# Mutating a nanobody against a halobacterial HTH iclR-type protein

The target is an HTH iclR-type domain-containing protein from Halobacteria, or possibly one domain of it: MSETARQLSPCTRAQRDDELGCNPGQIIELLSDDDARAVFLSADEPTTVRELAAEHDLPLSTAYRKVDRLHESGLLTNLNRQSGETPAIYVRSADHVSVTYDEPIRIECVRNGKTLYCEH

The starting binder is a nanobody of 117 residues: QVQLVESGGGLVQAGGSLRLSCAASGITVSKYSMAWYRQDPGKQRALVARILIKGYTNYDDSVKGRFTISRDNAKNTVHLQMNSLKPEDTAVYYCNAESYRLGLNYWGQGTQVTVSS

Backbone model:
Amino acid sequence: MSETARQLSPCTRAQRDDELGCNPGQIIELLSDDDARAVFLSADEPTTVRELAAEHDLPLSTAYRKVDRLHESGLLTNLNRQSGETPAIYVRSADHVSVTYDEPIRIECVRNGKTLYCEH
Amino acid sequence: QVQLVESGGGLVQAGGSLRLSCAASGITVSKYSMAWYRQDPGKQRALVARILIKGYTNYDDSVKGRFTISRDNAKNTVHLQMNSLKPEDTAVYYCNAESYRLGLNYWGQGTQVTVSS
């Protein structure tokens, strides 16, 4: 099926991104959004959207929207998607995120000493 | 050195209560997903209750409404309040601490719970 990854997946997969996509511009936009950035930074261990909303004093609908975008970008990982368990449990996909503003723009995500990157 | 030490197990009659405690050293329980697992002879450990770092709790269906997991950050302990105990609750119970971000997983030695009919 998917035989080649021309680019590394952002933050969660080194080889594949055909479901989530790799979009450095989206990642930069999300990390410049104060609420999305706060949600990302506070999800250093597994948590729910409701907990994130409460922690950051966000309307629940806003928290779901920010989390959905963070997950789509690869900055959050859904830990129980396959089990169908509710509520969904999320955790940030990386300990560190670095942006190299060059041609192409490159996002580097570091988790457990491994570097994952996304190029445009 | 990380250590998890369970206490509070023992023999109790059906319908009774026990409170298990897990004292942690070398880690701060507020920064870990804390859980209780049980192990029956010849079987793999099974999740009983979990508490995430922000307080969300999750329980196996067989213990919902009877067991309560809680965390005391000041004493660096995790508890499992076990009410309305049944003979089927008889098992060795283990405390678990997991950090997803750090890739760490710690286990206690286990404490025996025996519920007599």

The site combines an acidic loop around target D44, E45 and P46, a helix bearing E51 and E55, and a nonpolar patch that includes L79, P87, I89 and V91. The binder's CDR2 lies against the helix and nearby loops. In its CDR3, S99 hydrogen-bonds to target E45, and Y100 rests on target P46, L79, V91 and R111. Numbering is sequential along each chain and follows no antibody scheme.

All structures, and all judgments of whether binding rises, falls or holds, are computed rather than measured.

## Trial 1: R to G at position 101, G to A at position 103

In the computational screen, R to G at position 101 with G to A at position 103 is predicted to weaken binding greatly. Binder R101 originally lies against target D44 and D95, while G103 only grazes target N112. The variant has no reliable pose. Shifting a glycine within CDR3 may change the loop's shape, but the two effects cannot be separated.

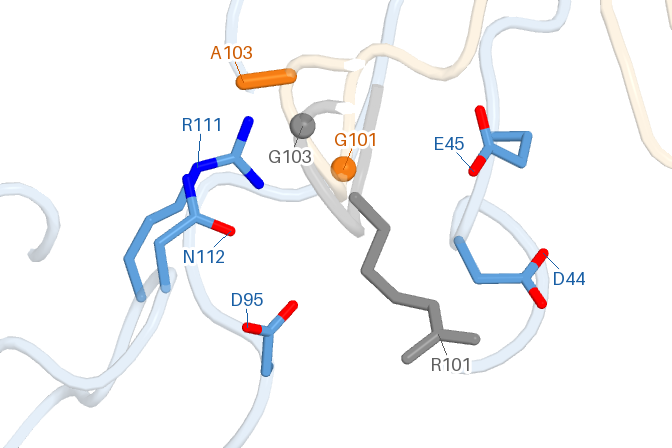
Binder mutations R to G at 101 and G to A at 103 near target D44, E45 and N112, with old side chains gray, new ones orange and target residues blue. Dashes in these pictures mark polar contacts in a single prediction; a bond that most other predictions lack is treated as absent in the text.

## Trial 2: I to Y at position 53, R to T at position 101

The binder is altered by I to Y at position 53 and R to T at position 101, and its predicted grip loosens sharply. No credible complex emerges. Tyrosine may be too bulky where isoleucine met target E45, and threonine lacks arginine's reach toward target D44 and D95. Either could be responsible.

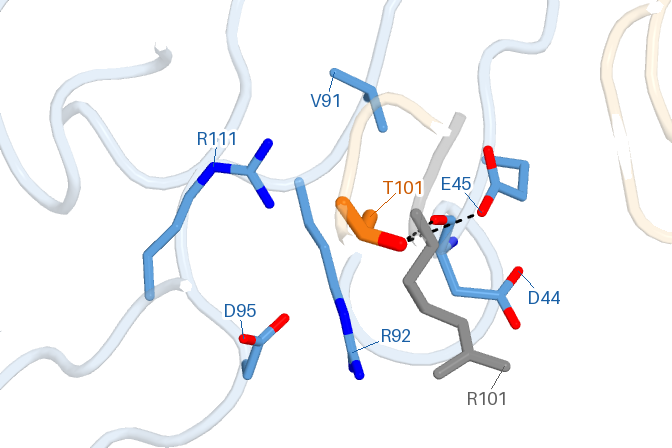
R to T at binder position 101, with target D44, E45 and D95.

## Trial 3: I to T at position 53, S to N at position 99

Predicted binding after I to T at position 53 and S to N at position 99 is much weaker, again without a dependable pose. Both original residues touch target E45. Threonine keeps isoleucine's branched shape, whereas the longer asparagine may be unable to reproduce serine's hydrogen bond.

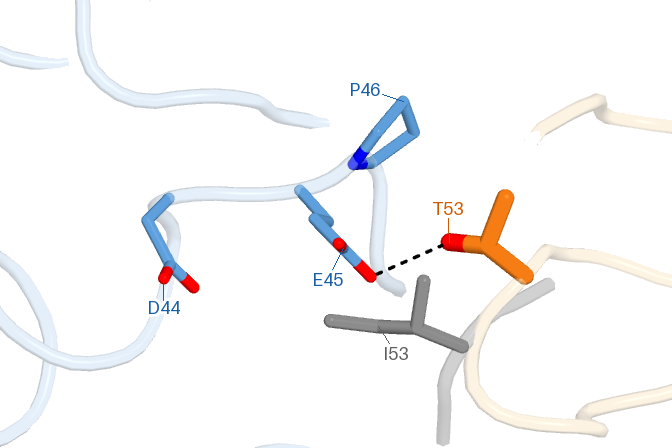
I to T at binder position 53, with target D44, E45 and P46.

## Trial 4: I to T at position 53, Y to A at position 56

The variant with I to T at position 53 and Y to A at position 56 shows better predicted binding and becomes the best design so far. Binder T53 still rests on target E45, plausibly a more comfortable neighbor for a polar group. Binder A56 gives up the ring's contacts with target T48, P87 and I89, but keeps the backbone hydrogen bond to target E51 and now nestles against that residue. Binder L52 gains contact with target T47, while binder K54 packs less against target E55.

Neither mutation can claim the gain alone. Since T53 is tolerated here, N99 becomes the likelier cause of the previous loss.

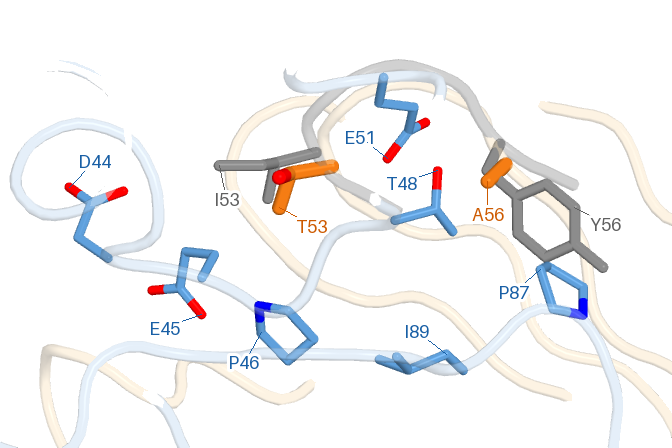
Y to A at binder position 56 and I to T at 53, with target E45, T48, E51 and P87.

## Trial 5: G to N at position 103

For the binder carrying G to N at position 103, predicted association is on par with the best design so far. Asparagine reaches target N112, where glycine had no lasting contact, but this apparently adds little. G103 stays.

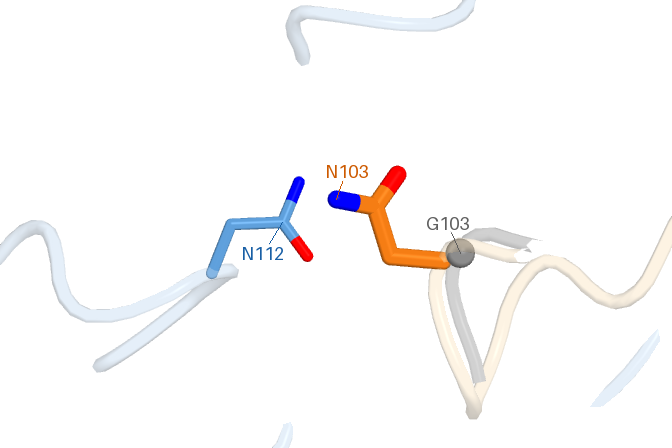
G to N at binder position 103, with target N112.

## Trial 6: S to T at position 33, R to S at position 101

All told, the variant with S to T at position 33 and R to S at position 101 is predicted to bind more strongly, and both mutations are carried forward. Binder T33 brushes target P46, where serine made no steady contact. Binder S101 gives up arginine's packing on target D44, keeps its backbone hydrogen bond to target E45, and adds a side-chain bond to the same glutamate. A short hydroxyl donor seems well suited to that carboxylate.

Elsewhere, binder R50 meets target I89 and binder N58 hydrogen-bonds to target E85. The credit belongs to the pair.

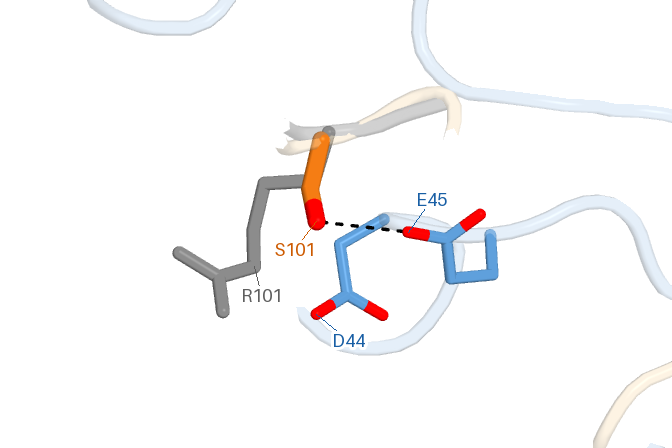
R to S at binder position 101, with target D44 and E45.

## Trial 7: L to F at position 52, Y to P at position 100

L to F at position 52 with Y to P at position 100 is predicted to weaken binding severely, leaving no convincing pose. Binder L52 had fitted against target P46, T47 and I89. Binder Y100 had covered target P46, L79 and V91, with backbone hydrogen bonds to target E45 and R111. Proline lacks both the aromatic ring and a backbone NH, so it is a likely source of the damage, though phenylalanine may contribute.

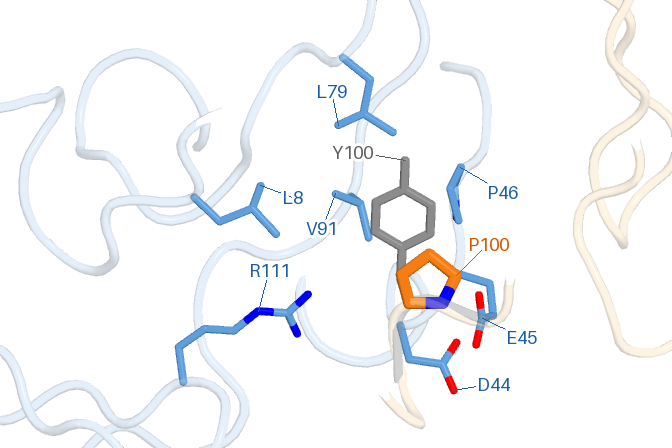
Y to P at binder position 100, laid onto the earlier pose, with target E45, P46, L79 and V91.

## Trial 8: A to Y at position 56, S to R at position 101

The binder is altered by A to Y at position 56 and S to R at position 101, and its modelled grip stays about as it was. The restored residues recover contacts with target T48, P87 and D44, and binder K54 packs more against target T47 and E55. In exchange, the side-chain bond from position 101 to target E45 disappears, as do the contacts of binder R50 with target I89 and binder N58 with target E85.

A56 and S101 are retained, but the pair is evidently replaceable. This hints that binder T33 and T53 matter to the earlier gains.

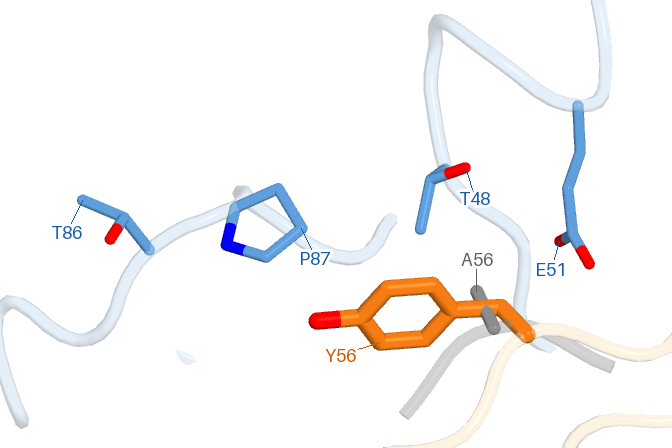
A to Y at binder position 56, with target T48, E51 and P87.

## Trial 9: L to V at position 52, N to Y at position 58

Computed binding after L to V at position 52 and N to Y at position 58 is weaker. The shorter valine keeps target P46 but no longer reaches T47 or I89. Tyrosine leans on target E85 without asparagine's hydrogen bond. Either loss could matter, and a new salt bridge from binder E98 to target R6 does not compensate.

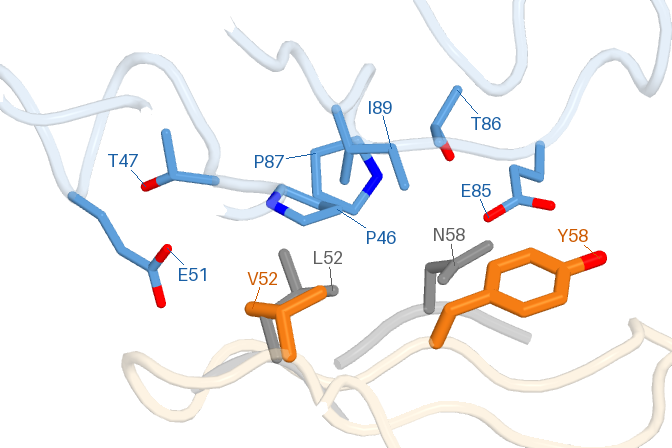
L to V at binder position 52 and N to Y at 58, with target P46, T47, E85 and I89.

## Trial 10: G to Y at position 55, E to D at position 98

The variant with G to Y at position 55 and E to D at position 98 shows far poorer predicted binding and no trustworthy pose. Binder G55 had hydrogen-bonded through its backbone to target E51, whereas binder E98 scarcely reached target E45. A large ring so close to the helix is the more obvious suspect, although it is not tested alone.

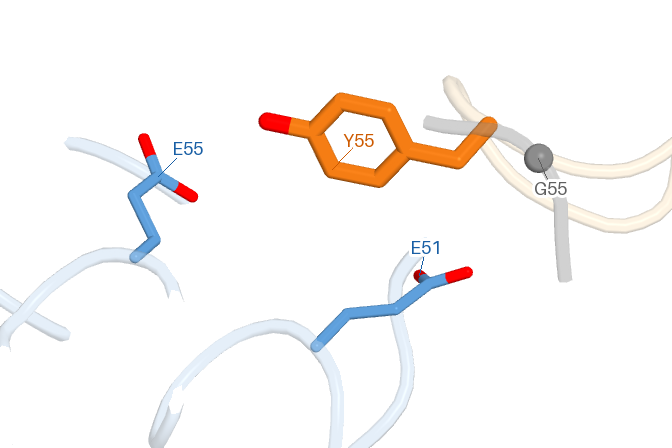
G to Y at binder position 55, with target E51 and E55.

## Trial 11: K to D at position 54, Y to T at position 100

For the binder carrying K to D at position 54 and Y to T at position 100, association is predicted to be strongly disfavored, and no pose is well supported. Binder K54 had formed a salt bridge with target E55 and a hydrogen bond to the backbone of target S42. Aspartate would bring negative charge to this acidic helix, while threonine is probably too small to cover the patch beneath Y100.

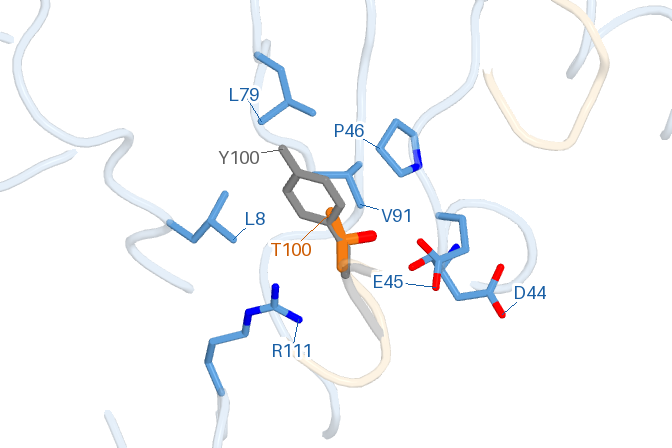
Y to T at binder position 100, laid onto the earlier pose, with target P46, L79 and V91.

## Trial 12: G to A at position 55, A to N at position 56

All told, the variant with G to A at position 55 and A to N at position 56 is predicted to bind far more weakly. Binder N56 preserves alanine's contacts with target E51, but A55 loses glycine's backbone hydrogen bond to it. Together with trial 10, this suggests that the turn needs glycine's small size or backbone freedom.

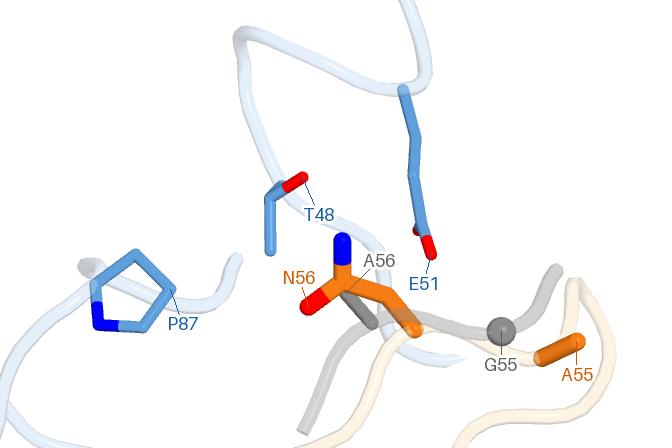
A to N at binder position 56 and G to A at 55, with target T48, E51 and P87.

## Trial 13: L to F at position 52

In the screen, L to F at position 52 is predicted to weaken binding. Phenylalanine keeps target P46 and I89 but loses T47, and binder R50 parts from target I89. Leucine appears to fit this space better than a rigid ring. The loss is milder than in trial 7, implicating P100 in that larger drop.

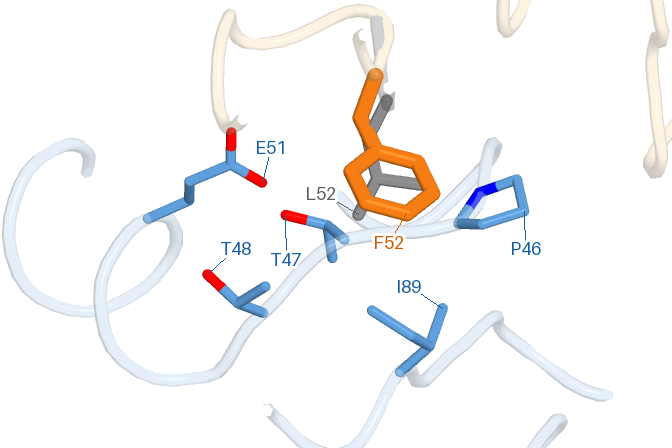
L to F at binder position 52, with target P46, T47 and I89.

## Trial 14: T to I at position 53, Y to K at position 100

The binder is altered by T to I at position 53 and Y to K at position 100, and its predicted grip loosens greatly. The pose shifts, and neither new residue holds a steady contact. Isoleucine was accommodated in the starting design, so the likelier cause is a charged lysine replacing the ring on target P46, L79 and V91.

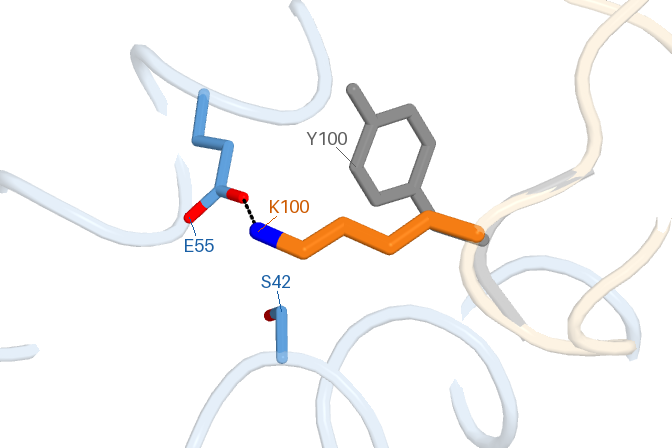
Y to K at binder position 100, with the old binder laid onto the new pose beside target S42 and E55.

## Trial 15: N to T at position 58

Predicted binding after N to T at position 58 is stronger, making this the best design so far. Threonine keeps the hydrogen bond to target E85 and adds packing against E85, T86 and P87. Binder L47 now touches target E85, while binder Y59 and D61 form backbone-to-backbone hydrogen bonds with target T86 and G84, respectively. Threonine favors extended strands, which may help this edge of the nanobody pair with the target loop.

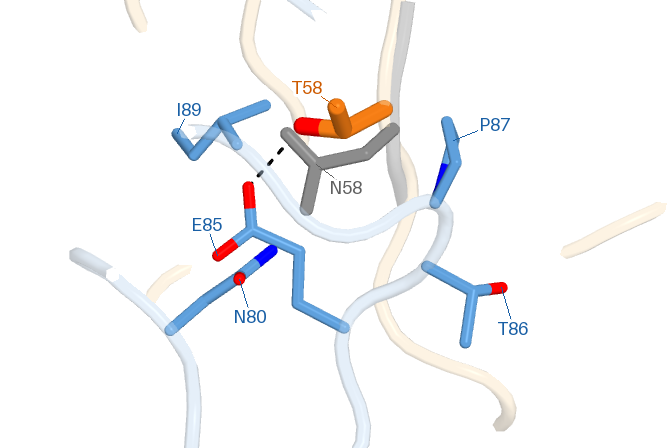
N to T at binder position 58, with target E85, T86 and P87.

## Trial 16: T to N at position 57

The variant with T to N at position 57 shows essentially unchanged predicted binding. Threonine only skims target P87, and asparagine similarly skims T86 and P87. Binder K54 gains contact with target T47 to no evident benefit, and T57 stays.

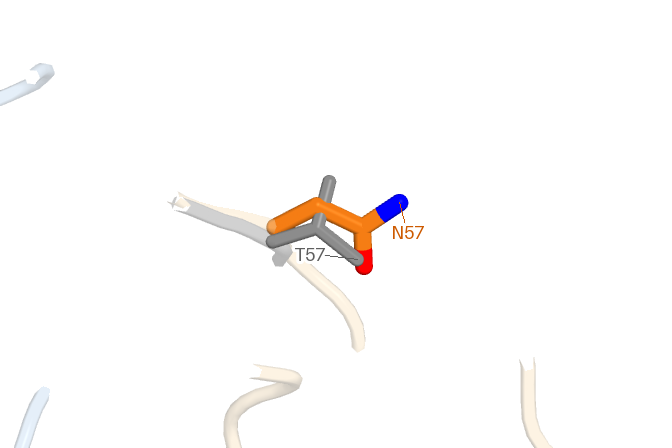
T to N at binder position 57, with no target residue close enough to be drawn.

## The resulting design

The best design overall comes from trial 15, and its sequence is: QVQLVESGGGLVQAGGSLRLSCAASGITVSKYTMAWYRQDPGKQRALVARILTKGATTYDDSVKGRFTISRDNAKNTVHLQMNSLKPEDTAVYYCNAESYSLGLNYWGQGTQVTVSS

It differs from the start by S to T at position 33, I to T at 53, Y to A at 56, N to T at 58 and R to S at 101. Its predicted binding is far better, and its interface is modelled with confidence. That interface also includes a salt bridge from binder R50 to target E85 and a hydrogen bond from binder K64 to target T86.

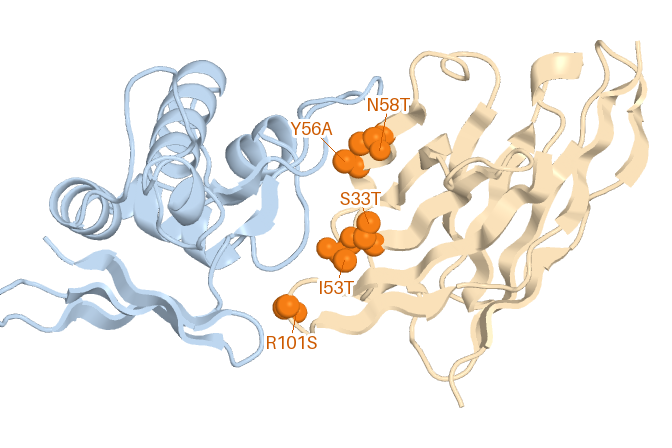
The final complex, with the target pale blue, the binder pale orange and side chains that differ from the start as orange spheres.

## What this target wants from a binder

The predictions favor nonpolar packing around target P46, supplied by leucine at binder position 52 and tyrosine at 100. Around the acidic residues they favor well-placed hydrogen-bond donors: serine at binder 99 for target E45, lysine at 54 for target E55, and the backbone of G55 and residue 56 for target E51. Threonine at binder 58, which engages the target loop from E85 to P87, is the only improvement isolated by a single mutation.

Threonines at binder 33 and 53 accompany predicted gains. Positions 56 and 101 accept either the alanine and serine pair or the tyrosine and arginine pair, and peripheral positions 57 and 103 tolerate asparagine.

The predictions disfavor phenylalanine at binder 52. With less certainty, because these mutations come in pairs, they also disfavor valine at 52, negative charge at 54, a side chain at 55, asparagine at 99 and loss of the ring at 100.